Minibinder variants against CopG from Hyphomicrobium

Target sequence: MITRRKVVAGIGAASACFIASAAQPTRAAGESLPAVTLHKDPNCDCCTEWGKHIQAAGFEVHAIQSKSVKALKDTLGVPKDLAGCHTAIVDGYVIEGHVPPDALLRLLKERPEAIGLAVAGMPMGSPGMGGTPEEYDVTLFTRTSRQSFGRYRASTRIG

Starting binder: QTREEEFERKLREFMRENGVSRDELRRVAKSSYYDFMDLIRDNDLDVGLDYQEFYMAARKVIDE

Folding the sequences together gives this model.
Amino acid sequence: MITRRKVVAGIGAASACFIASAAQPTRAAGESLPAVTLHKDPNCDCCTEWGKHIQAAGFEVHAIQSKSVKALKDTLGVPKDLAGCHTAIVDGYVIEGHVPPDALLRLLKERPEAIGLAVAGMPMGSPGMGGTPEEYDVTLFTRTSRQSFGRYRASTRIG
Amino acid sequence: QTREEEFERKLREFMRENGVSRDELRRVAKSSYYDFMDLIRDNDLDVGLDYQEFYMAARKVIDE
């Protein structure tokens, strides 16, 4: 009776496990990729071509011609210096600009705590762009931080 | 003369008049949507193209 170790603290652990288990259904292997909602200006050809690259990687892409893609970027928390041609939403992540399919797939596998990925501007040779390929960064961003999510040329990671 | 050709001419004139190098313009054009489009609007270069059209026409001038 006196030697009870007060291990009843396991109640708190059980409650935490209970909450965690109830909140997070595990995604099974072989499930389809989430849909991509693409917001673009009506006449943006490179935005449309980017969507085709994403479709070819296995995503279902839903293009929306937005009245103001700029206002959407502001609402979603896209930093101005990271802004690209178009803005997409994929399973709660913001995908800004000509993000290569490889980076998008890596993001969805890793599921980091972030707003999303960005490719600033319109790098030549990036998915949906023509011209001689340039090197560019894919940036993982939050409201307060940024970090490299890889360096690319065309659609290929090079660092 | 197309709008693209008009923009290219105005852009070369802007660069000459303001001493802006191709490298400086390339840096601004490649940085972000806002940096490039602000340059266009703030310097009387807006001939009614969209972002992609301005960017591709600017790259033609920059990379020649």

All structures and binding effects described here are computed, and none has been measured.

The first variant, Y33R/Y34F/D50R/M56R, replaces residues with no known contacts, since the starting binder cannot be placed reliably on the target. Where these substitutions are made, predicted affinity slips. The variant has no dependable binding mode either, so contacts offer no explanation.

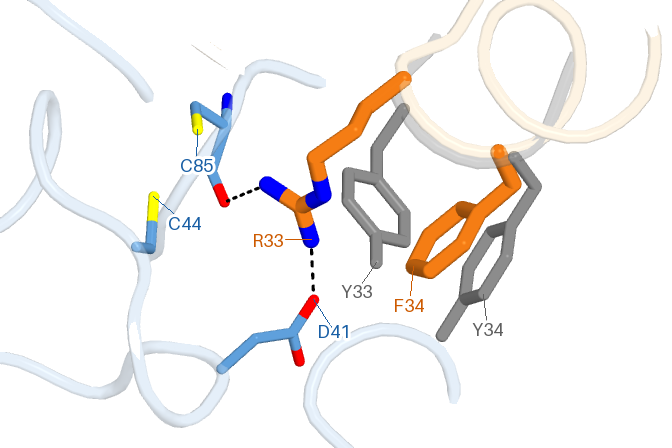
Y33R and Y34F near target Asp41, Cys44 and Cys85, with the old binder overlaid on the new pose (old side chains gray, new ones orange, target residues blue). Each close-up shows one of several predicted models, with close polar atoms joined by dashes; the text follows the consensus of the predictions, so the two can differ.

S32A/Y33W/Q52F/M56L, also made on the starting binder, is predicted to weaken binding. Despite the added hydrophobic character, the placement remains uncertain.

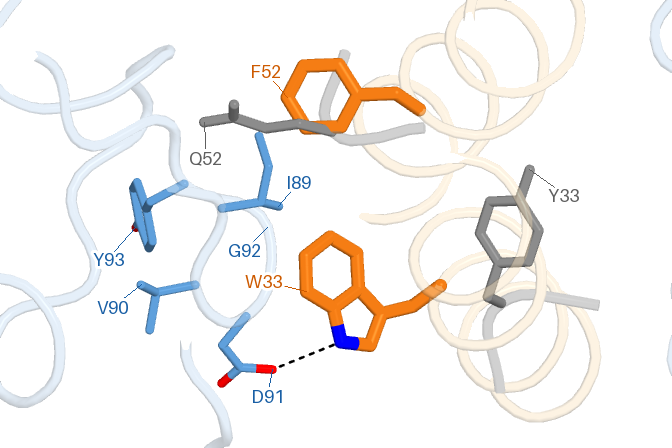
Y33W and Q52F near target Ile89, Asp91 and Tyr93, with the old binder overlaid on the new pose.

Y51I swaps a helix 4 tyrosine, likewise without known contacts, for a branched aliphatic residue. It improves predicted binding and becomes the parent sequence. The binder now docks convincingly, with Ile51 against target Cys44 and Met122. These sulfur-containing side chains probably suit a compact hydrophobe better than a phenol ring.

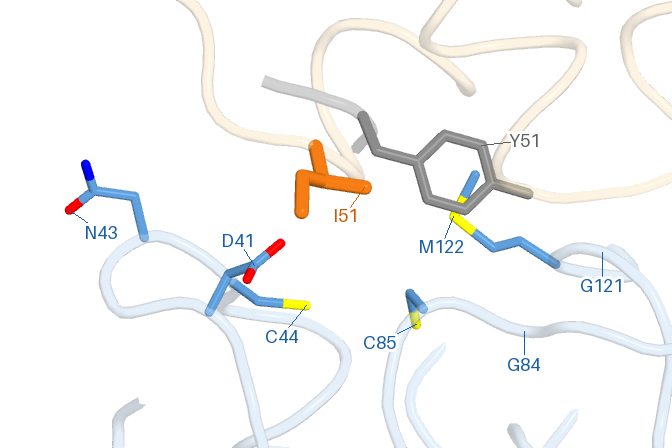
Y51I among target Asp41, Asn43, Cys44 and Met122.

Y34N/D38E/Q52E/M56Q alters helices 3 and 4. On the target, Tyr34 lies against Lys70, Lys73, Lys80 and Ala83, while Asp38 grazes Lys80. Gln52 meets target Cys46 and Met129 and hydrogen-bonds to the Gly130 backbone, and Met56 covers target Met124 and Gly130. Predicted affinity goes down sharply, and the docking becomes unreliable. Extra polarity beside the target's methionines may contribute.

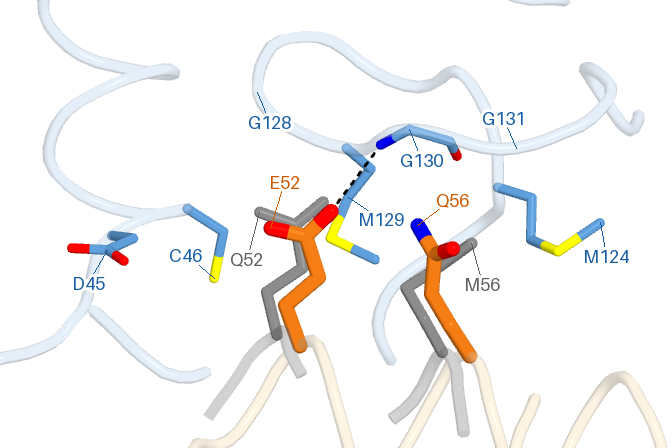
Q52E and M56Q near target Cys46, Met124, Met129 and Gly130.

S31M/I51V replaces a serine that brushes target Asp81 and Ala120 and shortens the isoleucine on target Cys44 and Met122. The model rates this binder as looser than the parent. It has no settled placement. Valine may be too short, though S31M could also be responsible.

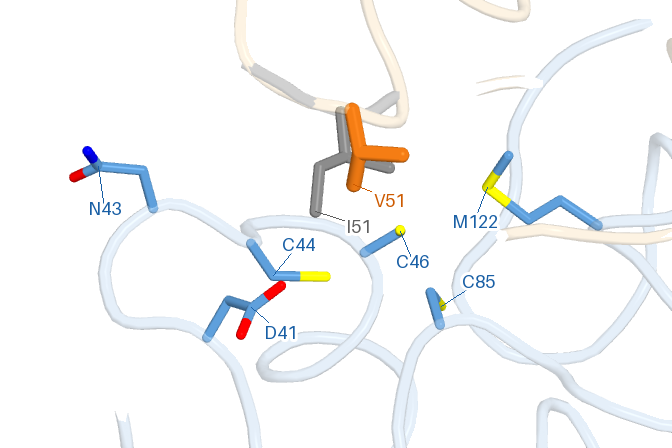
I51V near target Cys44 and Met122, with the variant overlaid on the parent's pose.

D38A/R59Q removes the aspartate near target Lys80 and an arginine that rests on target Met124 and forms a salt bridge with Glu134. Predicted affinity is roughly preserved, and the parent stays. Ala38 has no lasting contact, while Gln59 keeps Met124 without the bridge, which therefore seems dispensable here. Binder Tyr55 and Met56 lose target Met129 and Met124, respectively.

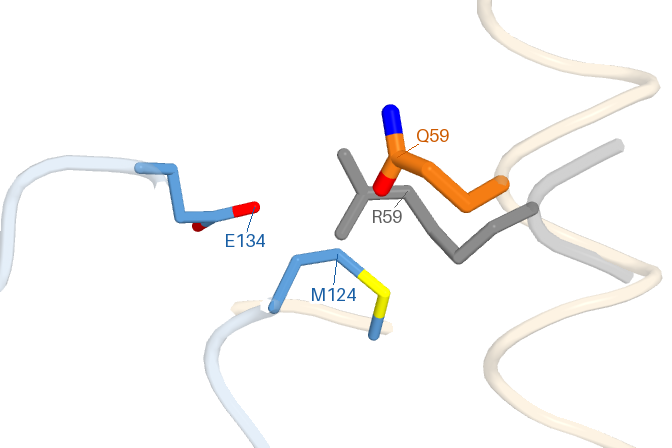
R59Q beside target Met124 and Glu134.

Y34D replaces the ring lying across target Lys70, Lys73, Lys80 and Ala83. It strengthens predicted binding and is carried forward. Asp34 touches only Lys70, but its negative charge probably suits this lysine-rich patch. Elsewhere, binder Asp50 gains a hydrogen bond to the target's Cys44 backbone, and Ile51 gains contact with target Asp41 and a backbone-to-backbone bond with Asn43. Binder Met56 leaves target Gly130.

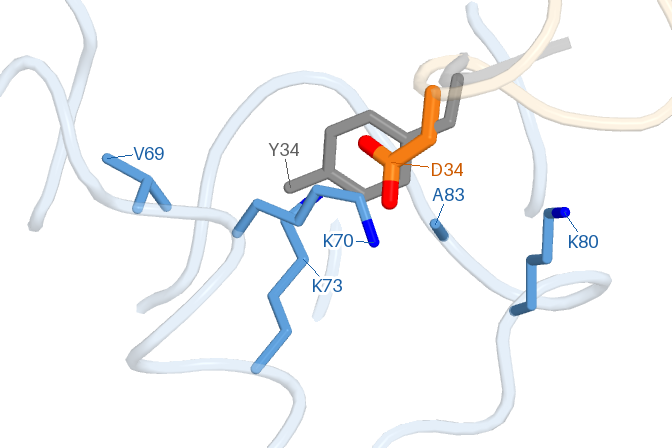
Y34D near target Lys70, Lys73, Lys80 and Ala83.

S31N/Q52S changes the serine skimming target Asp81 and the glutamine that reaches target Cys46, Met129 and the Gly130 backbone. The pair improves predicted binding and joins the parent sequence. Asn31 still only skims Asp81, and Ser52 keeps just Cys46. A smaller residue at 52 may seat helix 4 more easily, but the contacts do not account for the gain.

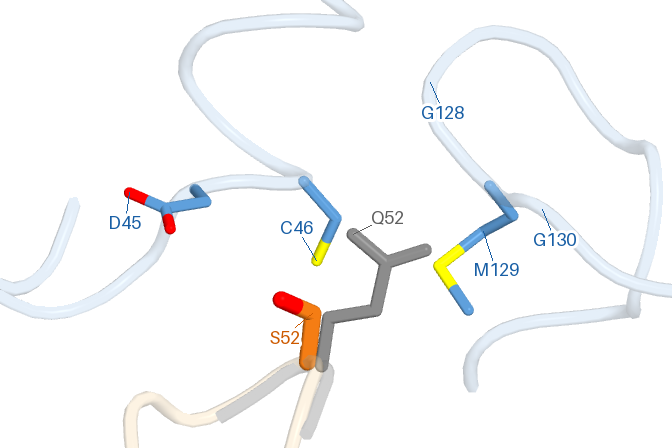
Q52S near target Cys46, Met129 and Gly130.

Y33W enlarges the helix 3 ring that sits on target Gly84, Cys85 and Met122. Predicted affinity falls steeply. Trp33 touches the same residues, so the contacts leave the loss unexplained.

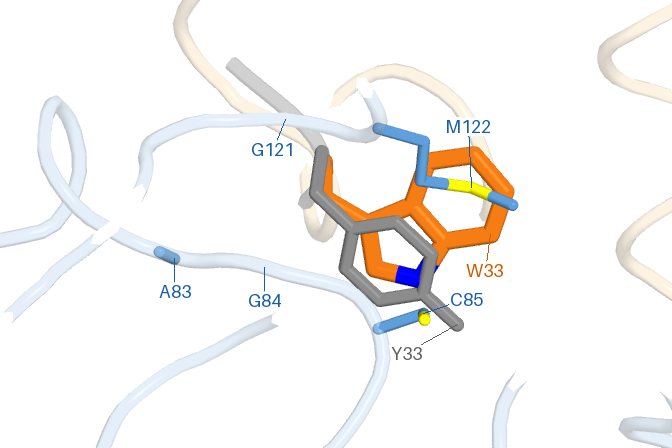
Y33W against target Gly84, Cys85 and Met122.

D34S/I40L/D50N/I51Y changes Asp34, on target Lys70, and Ile40, which has no regular partner. It also changes Asp50, which hydrogen-bonds to the backbone of target Cys44 and Asp45, and Ile51, on target Asp41, Asn43, Cys44 and Met122. This binder is expected to be much looser than the parent. Ser34 keeps Lys70 without a complementary charge, and Asn50 merely touches Asp45. Tyr51 hydrogen-bonds to Asp41 and Asp45 but loses Met122 and the Asn43 backbone bond. Binder Ser52 also bonds to Asp45, yet the new polar contacts apparently cannot offset the losses.

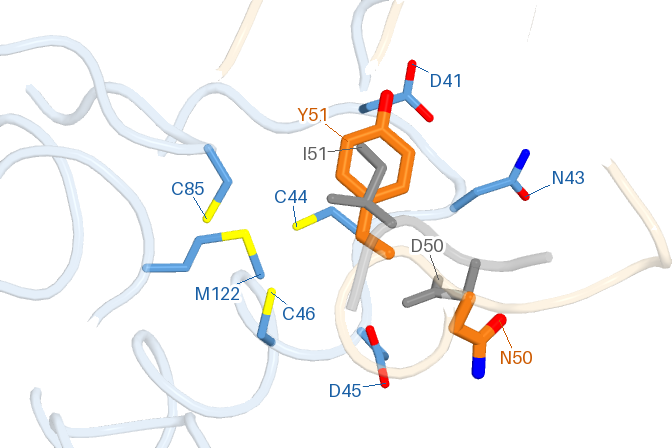
I51Y and D50N near target Asp41, Asn43, Cys44, Asp45 and Met122.

S52G/D63A trims two helix 4 residues, one on target Cys46 and one at the fringe of target Met124. With these substitutions, modelled affinity drops a long way, and no reliable complex emerges. Glycine may destabilize the helix as well as giving up side-chain contact.

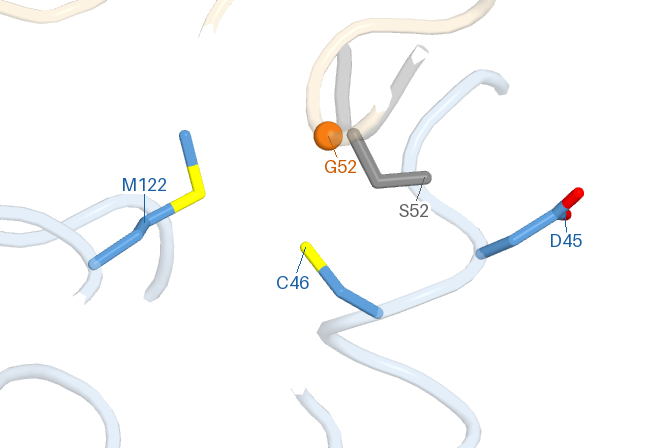
S52G near target Asp45, Cys46 and Met122.

N31L/Y33M/D50N/Y55I alters Asn31, close to target Asp81, and Asp50, bonded to target Cys44 and Asp45. It also replaces Tyr33, on target Gly84, Cys85 and Met122, and Tyr55, on target Met122 and Met129. The set greatly weakens predicted binding and leaves the placement uncertain. Losing both rings around Met122 is a plausible cause, since aromatics pair well with methionine.

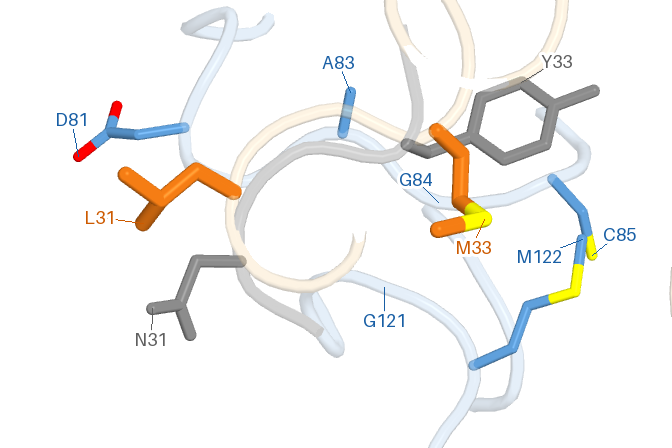
Y33M and N31L near target Asp81, Gly84, Cys85 and Met122.

E4A removes a helix 1 glutamate with no consistent target contact. It severely impairs predicted binding. Ala4 also stays clear of the target, and binder Asp34 even gains a salt bridge to target Lys73, so the interface does not explain the result.

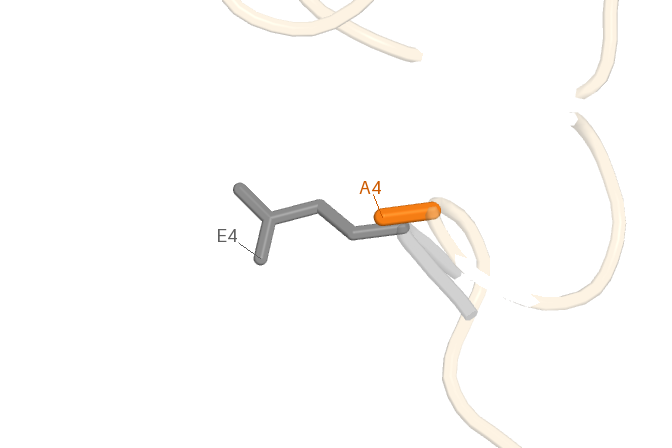
E4A, with no target residue close enough to draw.

K30L replaces the helix 2 lysine that forms a salt bridge with target Glu134. Predicted affinity goes down. Leu30 only brushes target Ala120 and Gly121, probably a poor exchange for the charge pair.

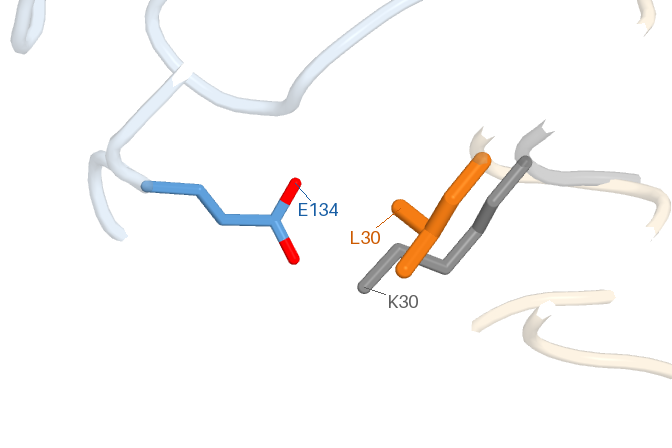
K30L near target Glu134.

D50Y replaces the loop aspartate that bonds to the backbone of target Cys44 and Asp45, despite sitting near Asp45's like charge. The variant is computed to be far looser than the parent. The binder shifts, and Tyr50 hardly reaches Asp45. Binder Leu49 picks up target Asn43 and Ser52 bonds to Asp45, but Ile51 loses target Asp41, Cys44 and the Asn43 backbone bond. The bulky ring seems to dislodge this anchor.

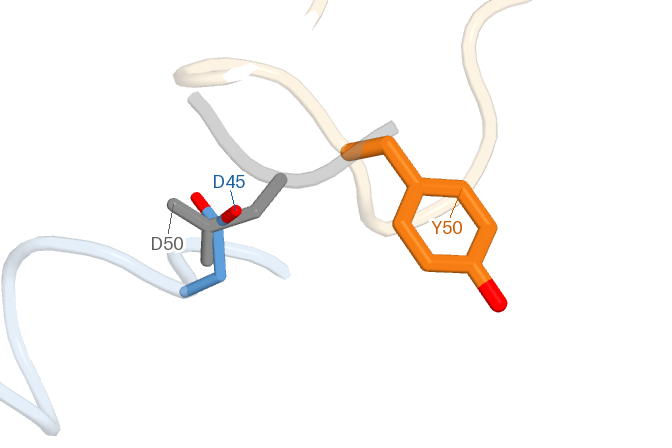
D50Y near target Asp45, with the old binder overlaid on the new pose.

S32T/D38W/D50F/M56G changes Ser32, at the edge of target Lys80, and Asp38, now salt-bridged to target Lys70. It also replaces Asp50, on target Cys44 and Asp45, and Met56, on target Met124. Here predicted affinity plunges, and the binder no longer docks dependably. A ring at 50 is again suspect, as are the removed charge and the glycine within helix 4.

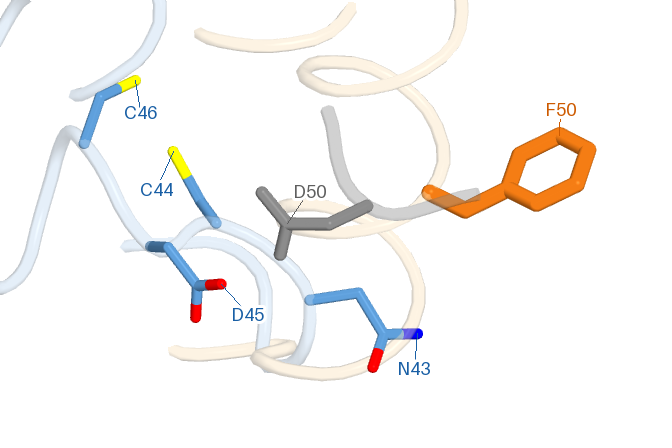
D50F near target Asn43, Cys44 and Asp45, with the variant overlaid on the parent's pose.

S32N/Y33W/M37Y/D50Q changes Ser32, near target Lys80, and Tyr33, on target Gly84, Cys85 and Met122. It also replaces Met37, which has no steady partner, and Asp50, bonded to target Cys44 and Asp45. The combination strengthens predicted binding and is kept. Asn32 and Trp33 retain their predecessors' contacts, while Tyr37 leans on target Asp41 and hydrogen-bonds to it. Gln50 lies against target Asn43 and Asp45, giving up the backbone bonds but also the charge repulsion. Binder Ser52 bonds to Asp45, and Asp34 forms a salt bridge with target Lys73. These additions may outweigh the cost Y33W carries alone, though none can be credited individually.

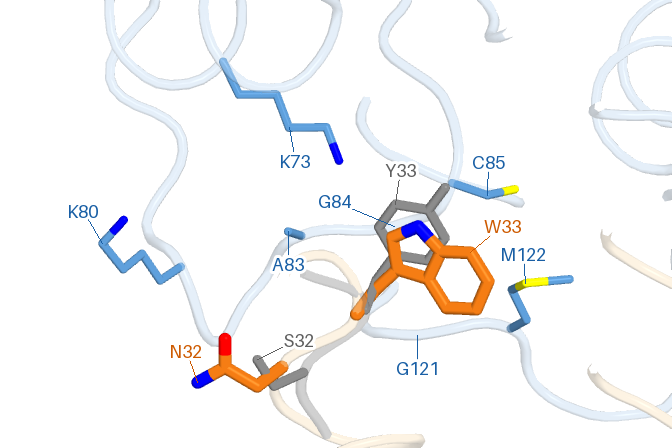
Y33W and S32N near target Lys80, Gly84, Cys85 and Met122.

This variant is the best overall, with a confidently modelled interface and far better predicted binding than the starting binder. Its sequence is: QTREEEFERKLREFMRENGVSRDELRRVAKNNWDDFYDLIRDNDLDVGLQISEFYMAARKVIDE

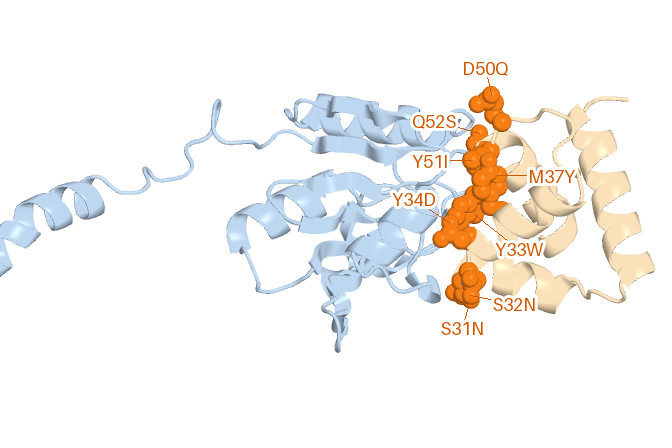
The final complex, with the target pale blue, the binder pale orange and side chains that differ from the start as orange spheres.

The predictions favor a compact hydrophobe, isoleucine, at binder position 51, resting on target Cys44 and Met122 with its backbone bonded to Asn43. The best design surrounds Met122 with aromatics at 33 and 55, and covers target Met124 with Met56 and Arg59. At the edges, the models favor complementary charge: Asp34 and Asp38 face target Lys73 and Lys70, and Lys30 faces target Glu134, although the bridge from Arg59 appears optional. Polar Tyr37, Gln50 and Ser52 serve the target stretch from Asp41 to Cys46, with support only from combined substitutions.

The predictions argue against rings at 50 or 51, a hydrophobe in place of Lys30, and tryptophan at 33 as a lone change. Glycine in helix 4 also looks unfavorable, though it is never tried alone, and Glu4 is best retained despite having no steady target contact.